User: Which surface does this antibody Fv cover on its target, an acylphosphatase-like domain-containing protein from Anaerolineae?

Target: MSEAWTYEIEVQGRIGERWAHWFDDMLVTARGEAQSARTTLTGTVADQAALLGLLQKLYTLGLPLLLVRRK

Starting Fv: VH: QVQLVQSGSELKKPGASVKVSCKASGYGATINYMHWVRQAPGQGLEWMGWIKRVTLKATYADDFKGRFVFSLDTSVSTAYLQISSLKAEDTAVYYCARYSSPSNNFGYWGQGTLVTVSS VL: DIVMTQSPLSLPVTPGEPASISCKSSQSLFDSQVNLNLLAWYLQKPGQSPQLLIYWASNRASGVPDRFSGSGSGTDFTLKISRVEAEDVGVYYCKQSYEGSAFGQGTKLEIK

Predicted structure:
Amino acid sequence: MSEAWTYEIEVQGRIGERWAHWFDDMLVTARGEAQSARTTLTGTVADQAALLGLLQKLYTLGLPLLLVRRK
Amino acid sequence: QVQLVQSGSELKKPGASVKVSCKASGYGATINYMHWVRQAPGQGLEWMGWIKRVTLKATYADDFKGRFVFSLDTSVSTAYLQISSLKAEDTAVYYCARYSSPSNNFGYWGQGTLVTVSS
Amino acid sequence: DIVMTQSPLSLPVTPGEPASISCKSSQSLFDSQVNLNLLAWYLQKPGQSPQLLIYWASNRASGVPDRFSGSGSGTDFTLKISRVEAEDVGVYYCKQSYEGSAFGQGTKLEIK
């Protein structure tokens, strides 16, 4: 049985306005500027396949993955 | 599987105000962003702008800076468009729209709300 | 601001014949970060809300028949319907999502 869990995902950089809606199911919070910029995505993810899909979107945007935490 | 359900049509006089609601329901109903699109009778689609949940700040297309105000009430998963000092030229169908994945384009649309402004 | 220009604005077609709609943008819609053209096509059937047909210039949205195809890059884009059916009647809009959003004027497709 797949289970929904709340995840916190952090990447280096910012998600540009053009692509922000790609993560509409997540609370997206950015902090810092330039090379110190970080973005945190927090939300409930339906199952592991949905998590992989979310990570694939971040990979496509070229944002280095820093943290994936299940809460 | 998101559904956007808008409030019913409105008949208003010039100078009045109107507030159109757009309620999100179904799977993934949390509203992090909402867009608004206008269509005057017999005319094309005009993007009006959008609002972000995190900041509650709106970005308006140039023609919609002023009398048009977007807001969100996340407690009831509802976005609002308020138009003040209504003019006859504001007569139109107003749509709320939300991006879908993977397209990053308007995959979800409300049914539209006709606002009629006449004396 | 990016201006989207469609042609023709009116397109009467005999059922079974092909149709082609042009869309031009005042600036390139190519996003080099993802190597995609940020151009979409929508259909608004009579009395309905718009529906997404094509995204990223050439990707069909879910449930869209394969007789619809999109092509183009940069500033020049084309929507083609290989064989028009009665259910295809409506107004077709291109839309850029490169900077905010903007729609073309619309192309009304009618059956002769």

Expert: It mainly covers the target's loop and helix residues from Glu17 to Met26, plus Lys57 and Leu61 on another helix. The patch mixes aromatic rings with charged side chains. I label antibody residues VH or VL, numbered sequentially along each chain; unlabelled residues are the target's. All structures and binding effects here are computed, and none has been tested experimentally.

User: Each step is compared with the running best, initially the starting Fv. What does VL S101K in CDR-L3 do?

Expert: It is predicted to weaken binding greatly, so it is dropped. The serine has no stable contact with the target, and with lysine the complex cannot be modelled reliably. A long, charged side chain may fit poorly here, but contacts cannot tell us.

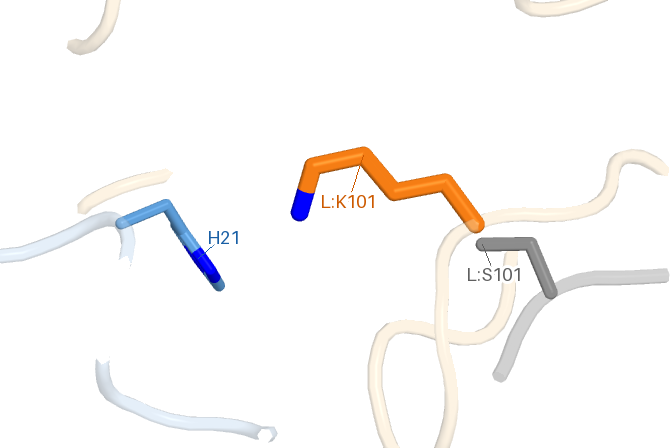
VL S101K is shown near target His21, with the old side chain gray, the new one orange and the target blue. Dashes in these pictures mark polar contacts in a single prediction; only those that persist from model to model count as bonds in the text.

User: What about VH T55E/P102R, in CDR-H2 and CDR-H3?

Expert: This is a better predicted binder and becomes the running best. Position 55 makes no lasting contact either way, and VH Arg102 only grazes Trp22, losing the proline's backbone hydrogen bond.

The VH Ser101 backbone now bonds to Trp22 and Lys57, replacing a side-chain bond to Lys57, and VH Arg53 settles against Leu27. VH Asn32 loses its packing on Asp24, and VH Tyr33 its backbone bond to that residue. Removing proline may let the loop resettle, but neither change can take the credit alone.

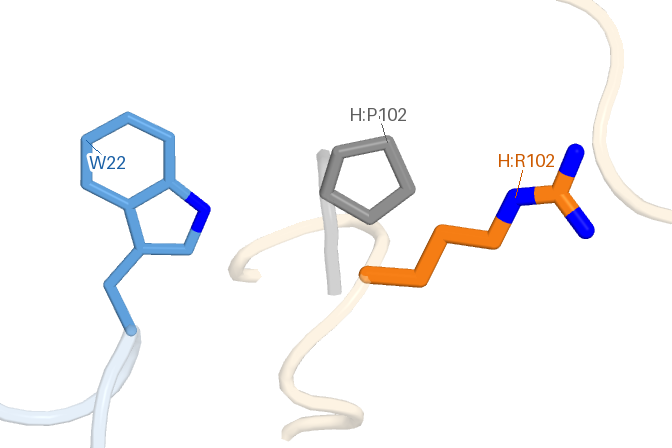
VH P102R is shown with target Trp22.

User: And VH W50R with VL Q33S?

Expert: The pair is predicted to be neutral and is not kept. In CDR-H2, tryptophan packing on Glu17 and His21 gives way to a salt bridge with Glu17. In CDR-L1, the glutamine's packing and hydrogen bond at Leu61 go, and serine just brushes Thr60. Gains and losses may cancel.

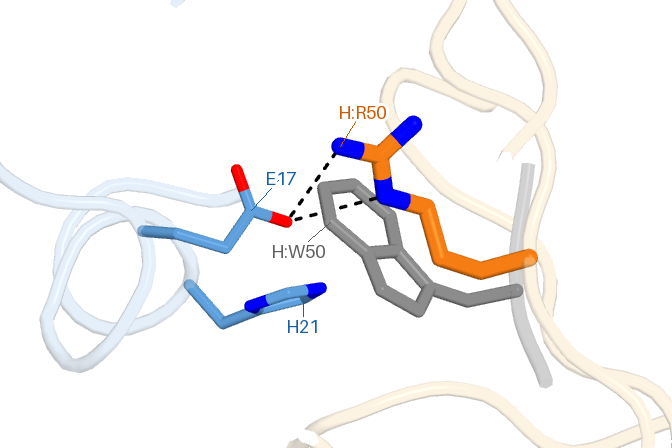
VH W50R is shown with target Glu17 and His21.

User: How does VH S103T in CDR-H3 fare?

Expert: Predicted affinity is higher, so it joins the running best. Neither residue holds a contact with the target, leaving the gain unexplained at the interface. Threonine's branched side chain might steady the loop.

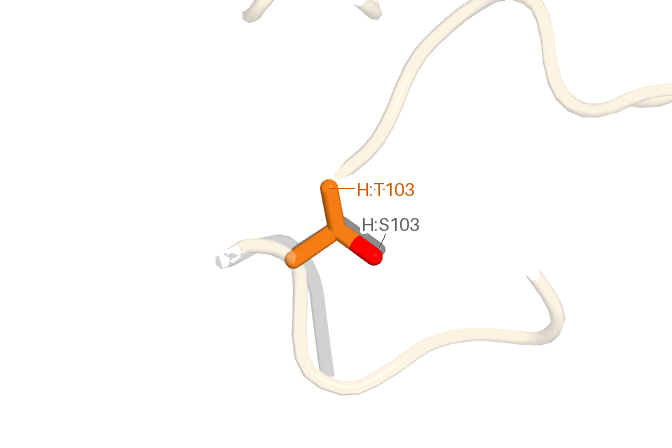
VH S103T is shown, with no target residue close enough to draw.

User: What happens with VH R53Q in CDR-H2?

Expert: Predicted affinity is much lower. Arginine lies against Leu27 on a target strand, while glutamine makes no stable contact. VH Val54 also leaves Thr29, VH Tyr33 leaves Ala20, and VH Asn32 loses its bond to Met26. The arginine's long hydrocarbon stem probably helps seat this edge of the interface.

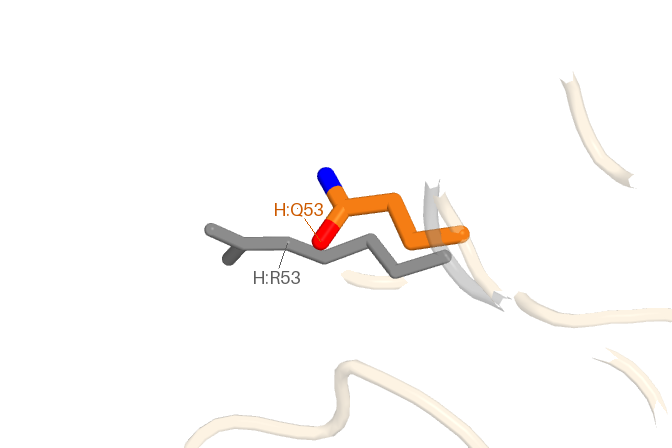
VH R53Q is shown with the old binder laid onto the new pose and no target residue close enough to draw.

User: And VH N32Q/L56N, in CDR-H1 and CDR-H2?

Expert: Together they make a far poorer predicted binder. The asparagine at VH 32 hydrogen-bonds to the backbone of Asp24 and Met26, whereas glutamine merely rests on Asp24. VH Arg53 loses Leu27 too. Position 56 has no steady contact before or after, so the lost bonds are the likelier cause, though this step cannot separate the changes.

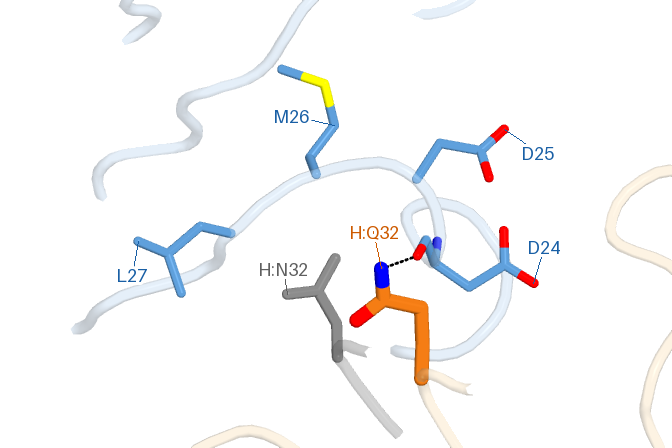
VH N32Q is shown with target Asp24, Asp25, Met26 and Leu27.

User: What does VH G107A in CDR-H3 do?

Expert: It is predicted to be deleterious. Neither residue engages the target, yet VH Ser101 loses its backbone bond to Trp22 and VL Trp56 comes off Trp19. Glycine may permit a loop shape that an added methyl group disturbs.

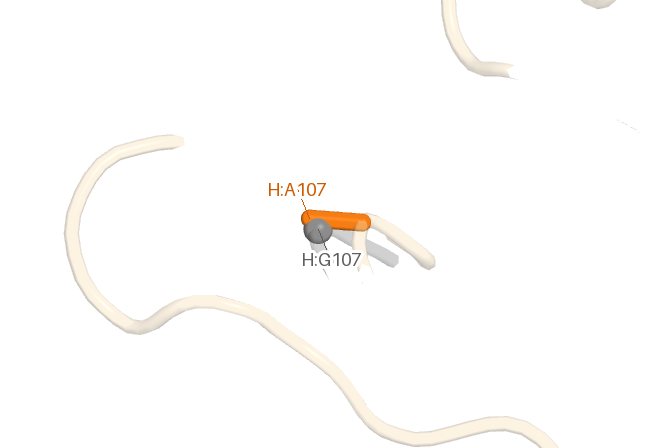
VH G107A is shown, with no target residue close enough to draw.

User: How about VH N32Y/R53Y?

Expert: These are predicted to weaken binding sharply. VH Tyr53 still packs on Leu27, and VH Tyr32 lies across Asp25, Met26 and Leu27. However, the asparagine's hydrogen bonds are gone and VH Tyr33 leaves Ala20. Ring packing seems a poor substitute for those bonds, although either tyrosine could contribute to the loss.

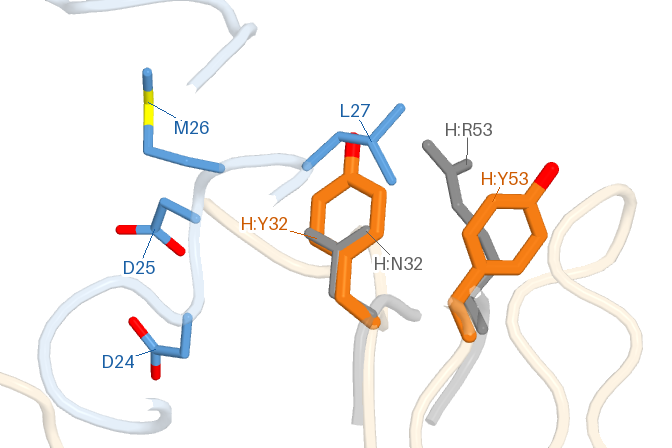
VH N32Y/R53Y is shown with target Asp24, Asp25, Met26 and Leu27.

User: And VL Y98F in CDR-L3?

Expert: Predicted affinity is essentially unchanged, and the running best keeps tyrosine. Both rings pack on Arg18 and both residues bond to it through their backbone, so the hydroxyl appears dispensable.

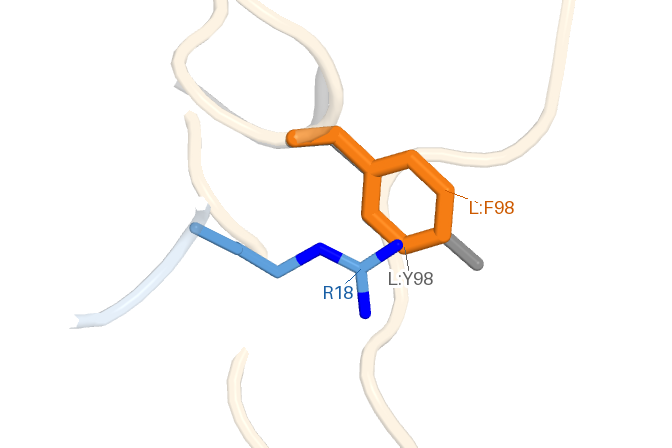
VL Y98F is shown with target Arg18.

User: What comes of VH Y33F/R98Q, in CDR-H1 and CDR-H3?

Expert: The result is a much poorer predicted binder. Phenylalanine keeps the packing on Ala20 and His21 and adds Asp24, but uncharged glutamine cannot keep the arginine's salt bridge with Asp24. The CDR-H2 contacts with Leu27 and Thr29 also disappear. The missing charge is the likelier cause, though it is not isolated.

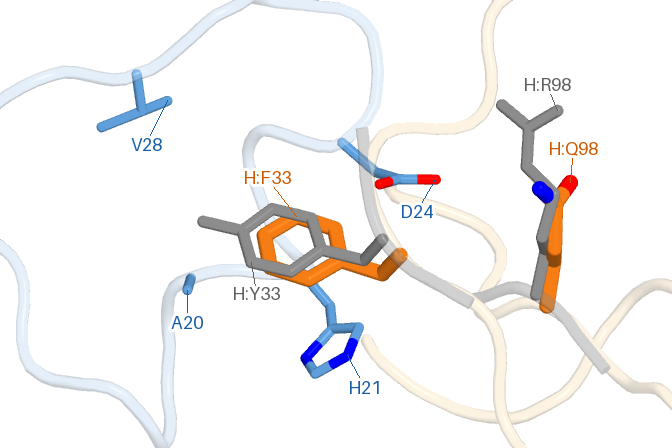
VH Y33F/R98Q is shown with target Ala20, His21, Asp24 and Val28.

User: What about VH N32Q by itself?

Expert: It is predicted to be strongly deleterious, so the earlier loss does not require VH L56N. Packing on Asp24 again replaces the bonds to the target backbone, and contacts with Leu27, Thr29 and Lys57 are lost elsewhere. One extra methylene apparently puts the amide out of register.

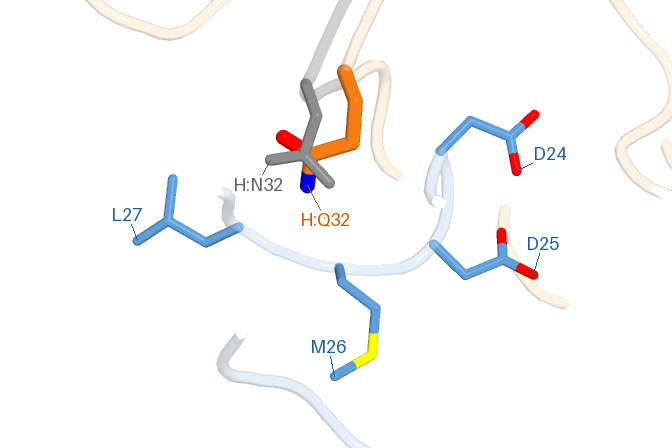
VH N32Q is shown with target Asp24, Asp25, Met26 and Leu27.

User: And VL D31P/Y98F?

Expert: Predicted affinity falls steeply. In CDR-L1, aspartate forms a salt bridge with Arg18 and a hydrogen bond with Trp19, while proline only skims Trp19. VH His35 loses its bond to His21, and new contacts, including a salt bridge from VH Lys52 to Glu17, do not compensate. VL Y98F keeps its contacts and is neutral alone, which points to the proline, through lost polar contacts or altered loop shape.

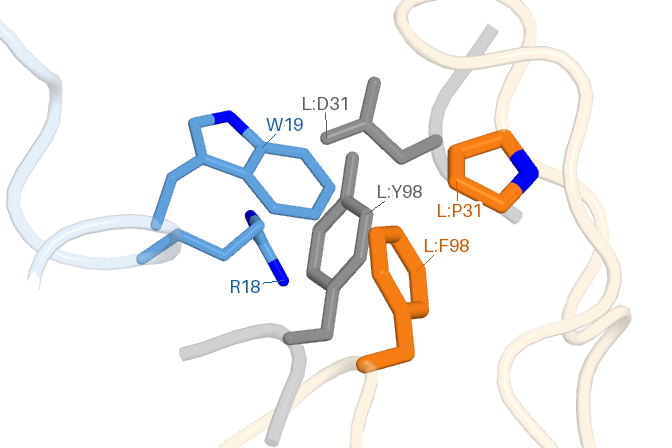
VL D31P/Y98F is shown with target Arg18 and Trp19.

User: How does VH R98Y with VL L38W do?

Expert: This combination is predicted to weaken binding greatly. Tyrosine hardly reaches Asp24, so the salt bridge is lost again. In CDR-L1, tryptophan packs on Arg18 and Trp19 as leucine does, but the bonds from VH His35 to His21 and VH Asn32 to Met26 break. Lost charge, added bulk or both could be responsible.

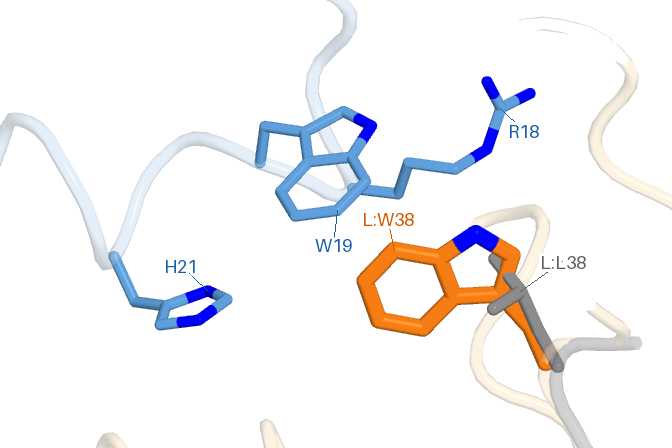
VL L38W is shown with target Arg18, Trp19 and His21, with the old binder laid onto the new pose.

User: What about VH Y33W?

Expert: It is predicted to be neutral and is not adopted. Tryptophan covers Ala20 and His21 as tyrosine does, suggesting that a larger ring fits but adds little.

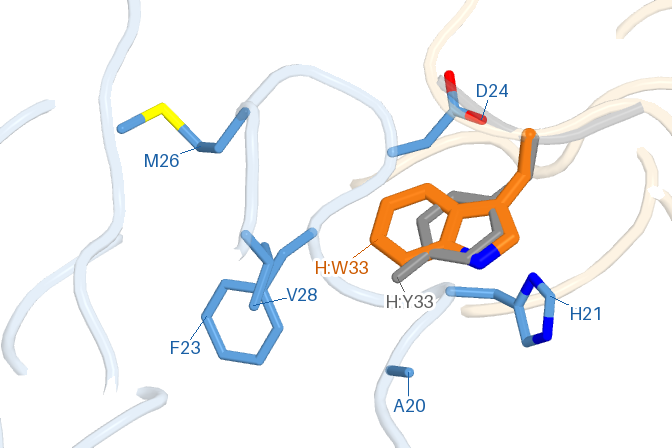
VH Y33W is shown with target Ala20, His21, Phe23, Asp24, Met26 and Val28.

User: And VH N32G?

Expert: It gives a far poorer predicted binder. Without a side chain, the residue loses its bonds to Asp24 and Met26 and only grazes Asp24. Contacts with Leu27, Thr29 and Lys57 fall away too. Since smaller and larger replacements both fare badly, asparagine's precisely placed amide seems to be what matters.

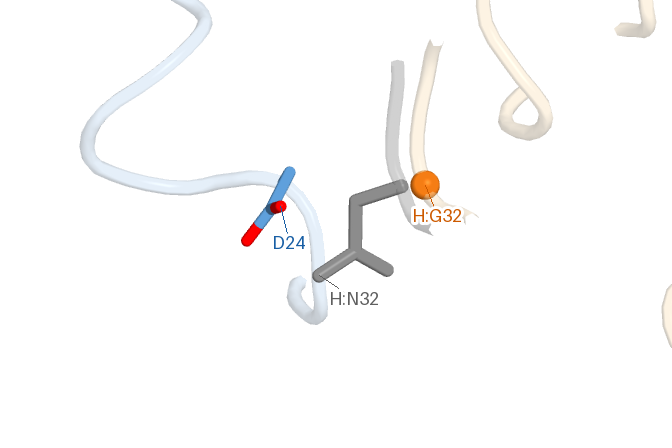
VH N32G is shown with target Asp24, with the old binder laid onto the new pose.

User: Which design is best overall?

Expert: The one carrying VH T55E/P102R/S103T. It is a far better predicted binder than the start, with moderate confidence in its modelled interface.

Final Fv: VH: QVQLVQSGSELKKPGASVKVSCKASGYGATINYMHWVRQAPGQGLEWMGWIKRVELKATYADDFKGRFVFSLDTSVSTAYLQISSLKAEDTAVYYCARYSSRTNNFGYWGQGTLVTVSS VL: DIVMTQSPLSLPVTPGEPASISCKSSQSLFDSQVNLNLLAWYLQKPGQSPQLLIYWASNRASGVPDRFSGSGSGTDFTLKISRVEAEDVGVYYCKQSYEGSAFGQGTKLEIK

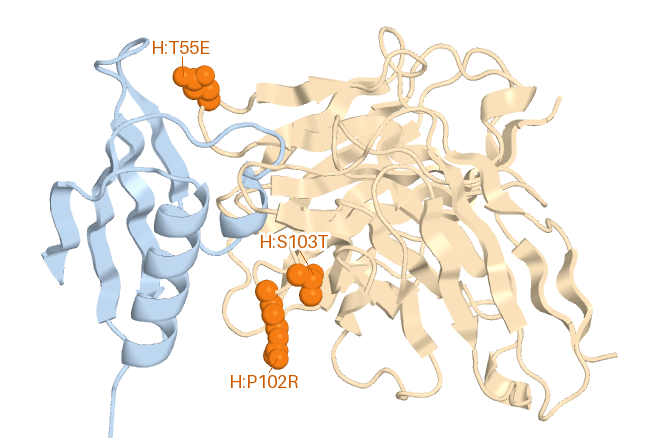
The whole final complex is shown with the target pale blue, the binder pale orange and side chains that differ from the start as orange spheres.

User: What does this target want from a binder?

Expert: The predictions most clearly favor asparagine at VH 32 for the backbone of Asp24 and Met26, and arginine at VH 53 against Leu27. Paired changes also support a positive charge at VH 98 for Asp24 and a negative one at VL 31 for Arg18. Aromatic rings suit VH 33, over Ala20 and His21, and VL 98, against Arg18, with some freedom in which ring is used.

In CDR-H3, which meets Trp19, Trp22 and Lys57, the predictions favor threonine at VH 103, glycine at VH 107, and arginine at VH 102 together with glutamate at VH 55 in CDR-H2. They argue against lysine at VL 101, and against giving up well-placed hydrogen bonds or salt bridges for bulk.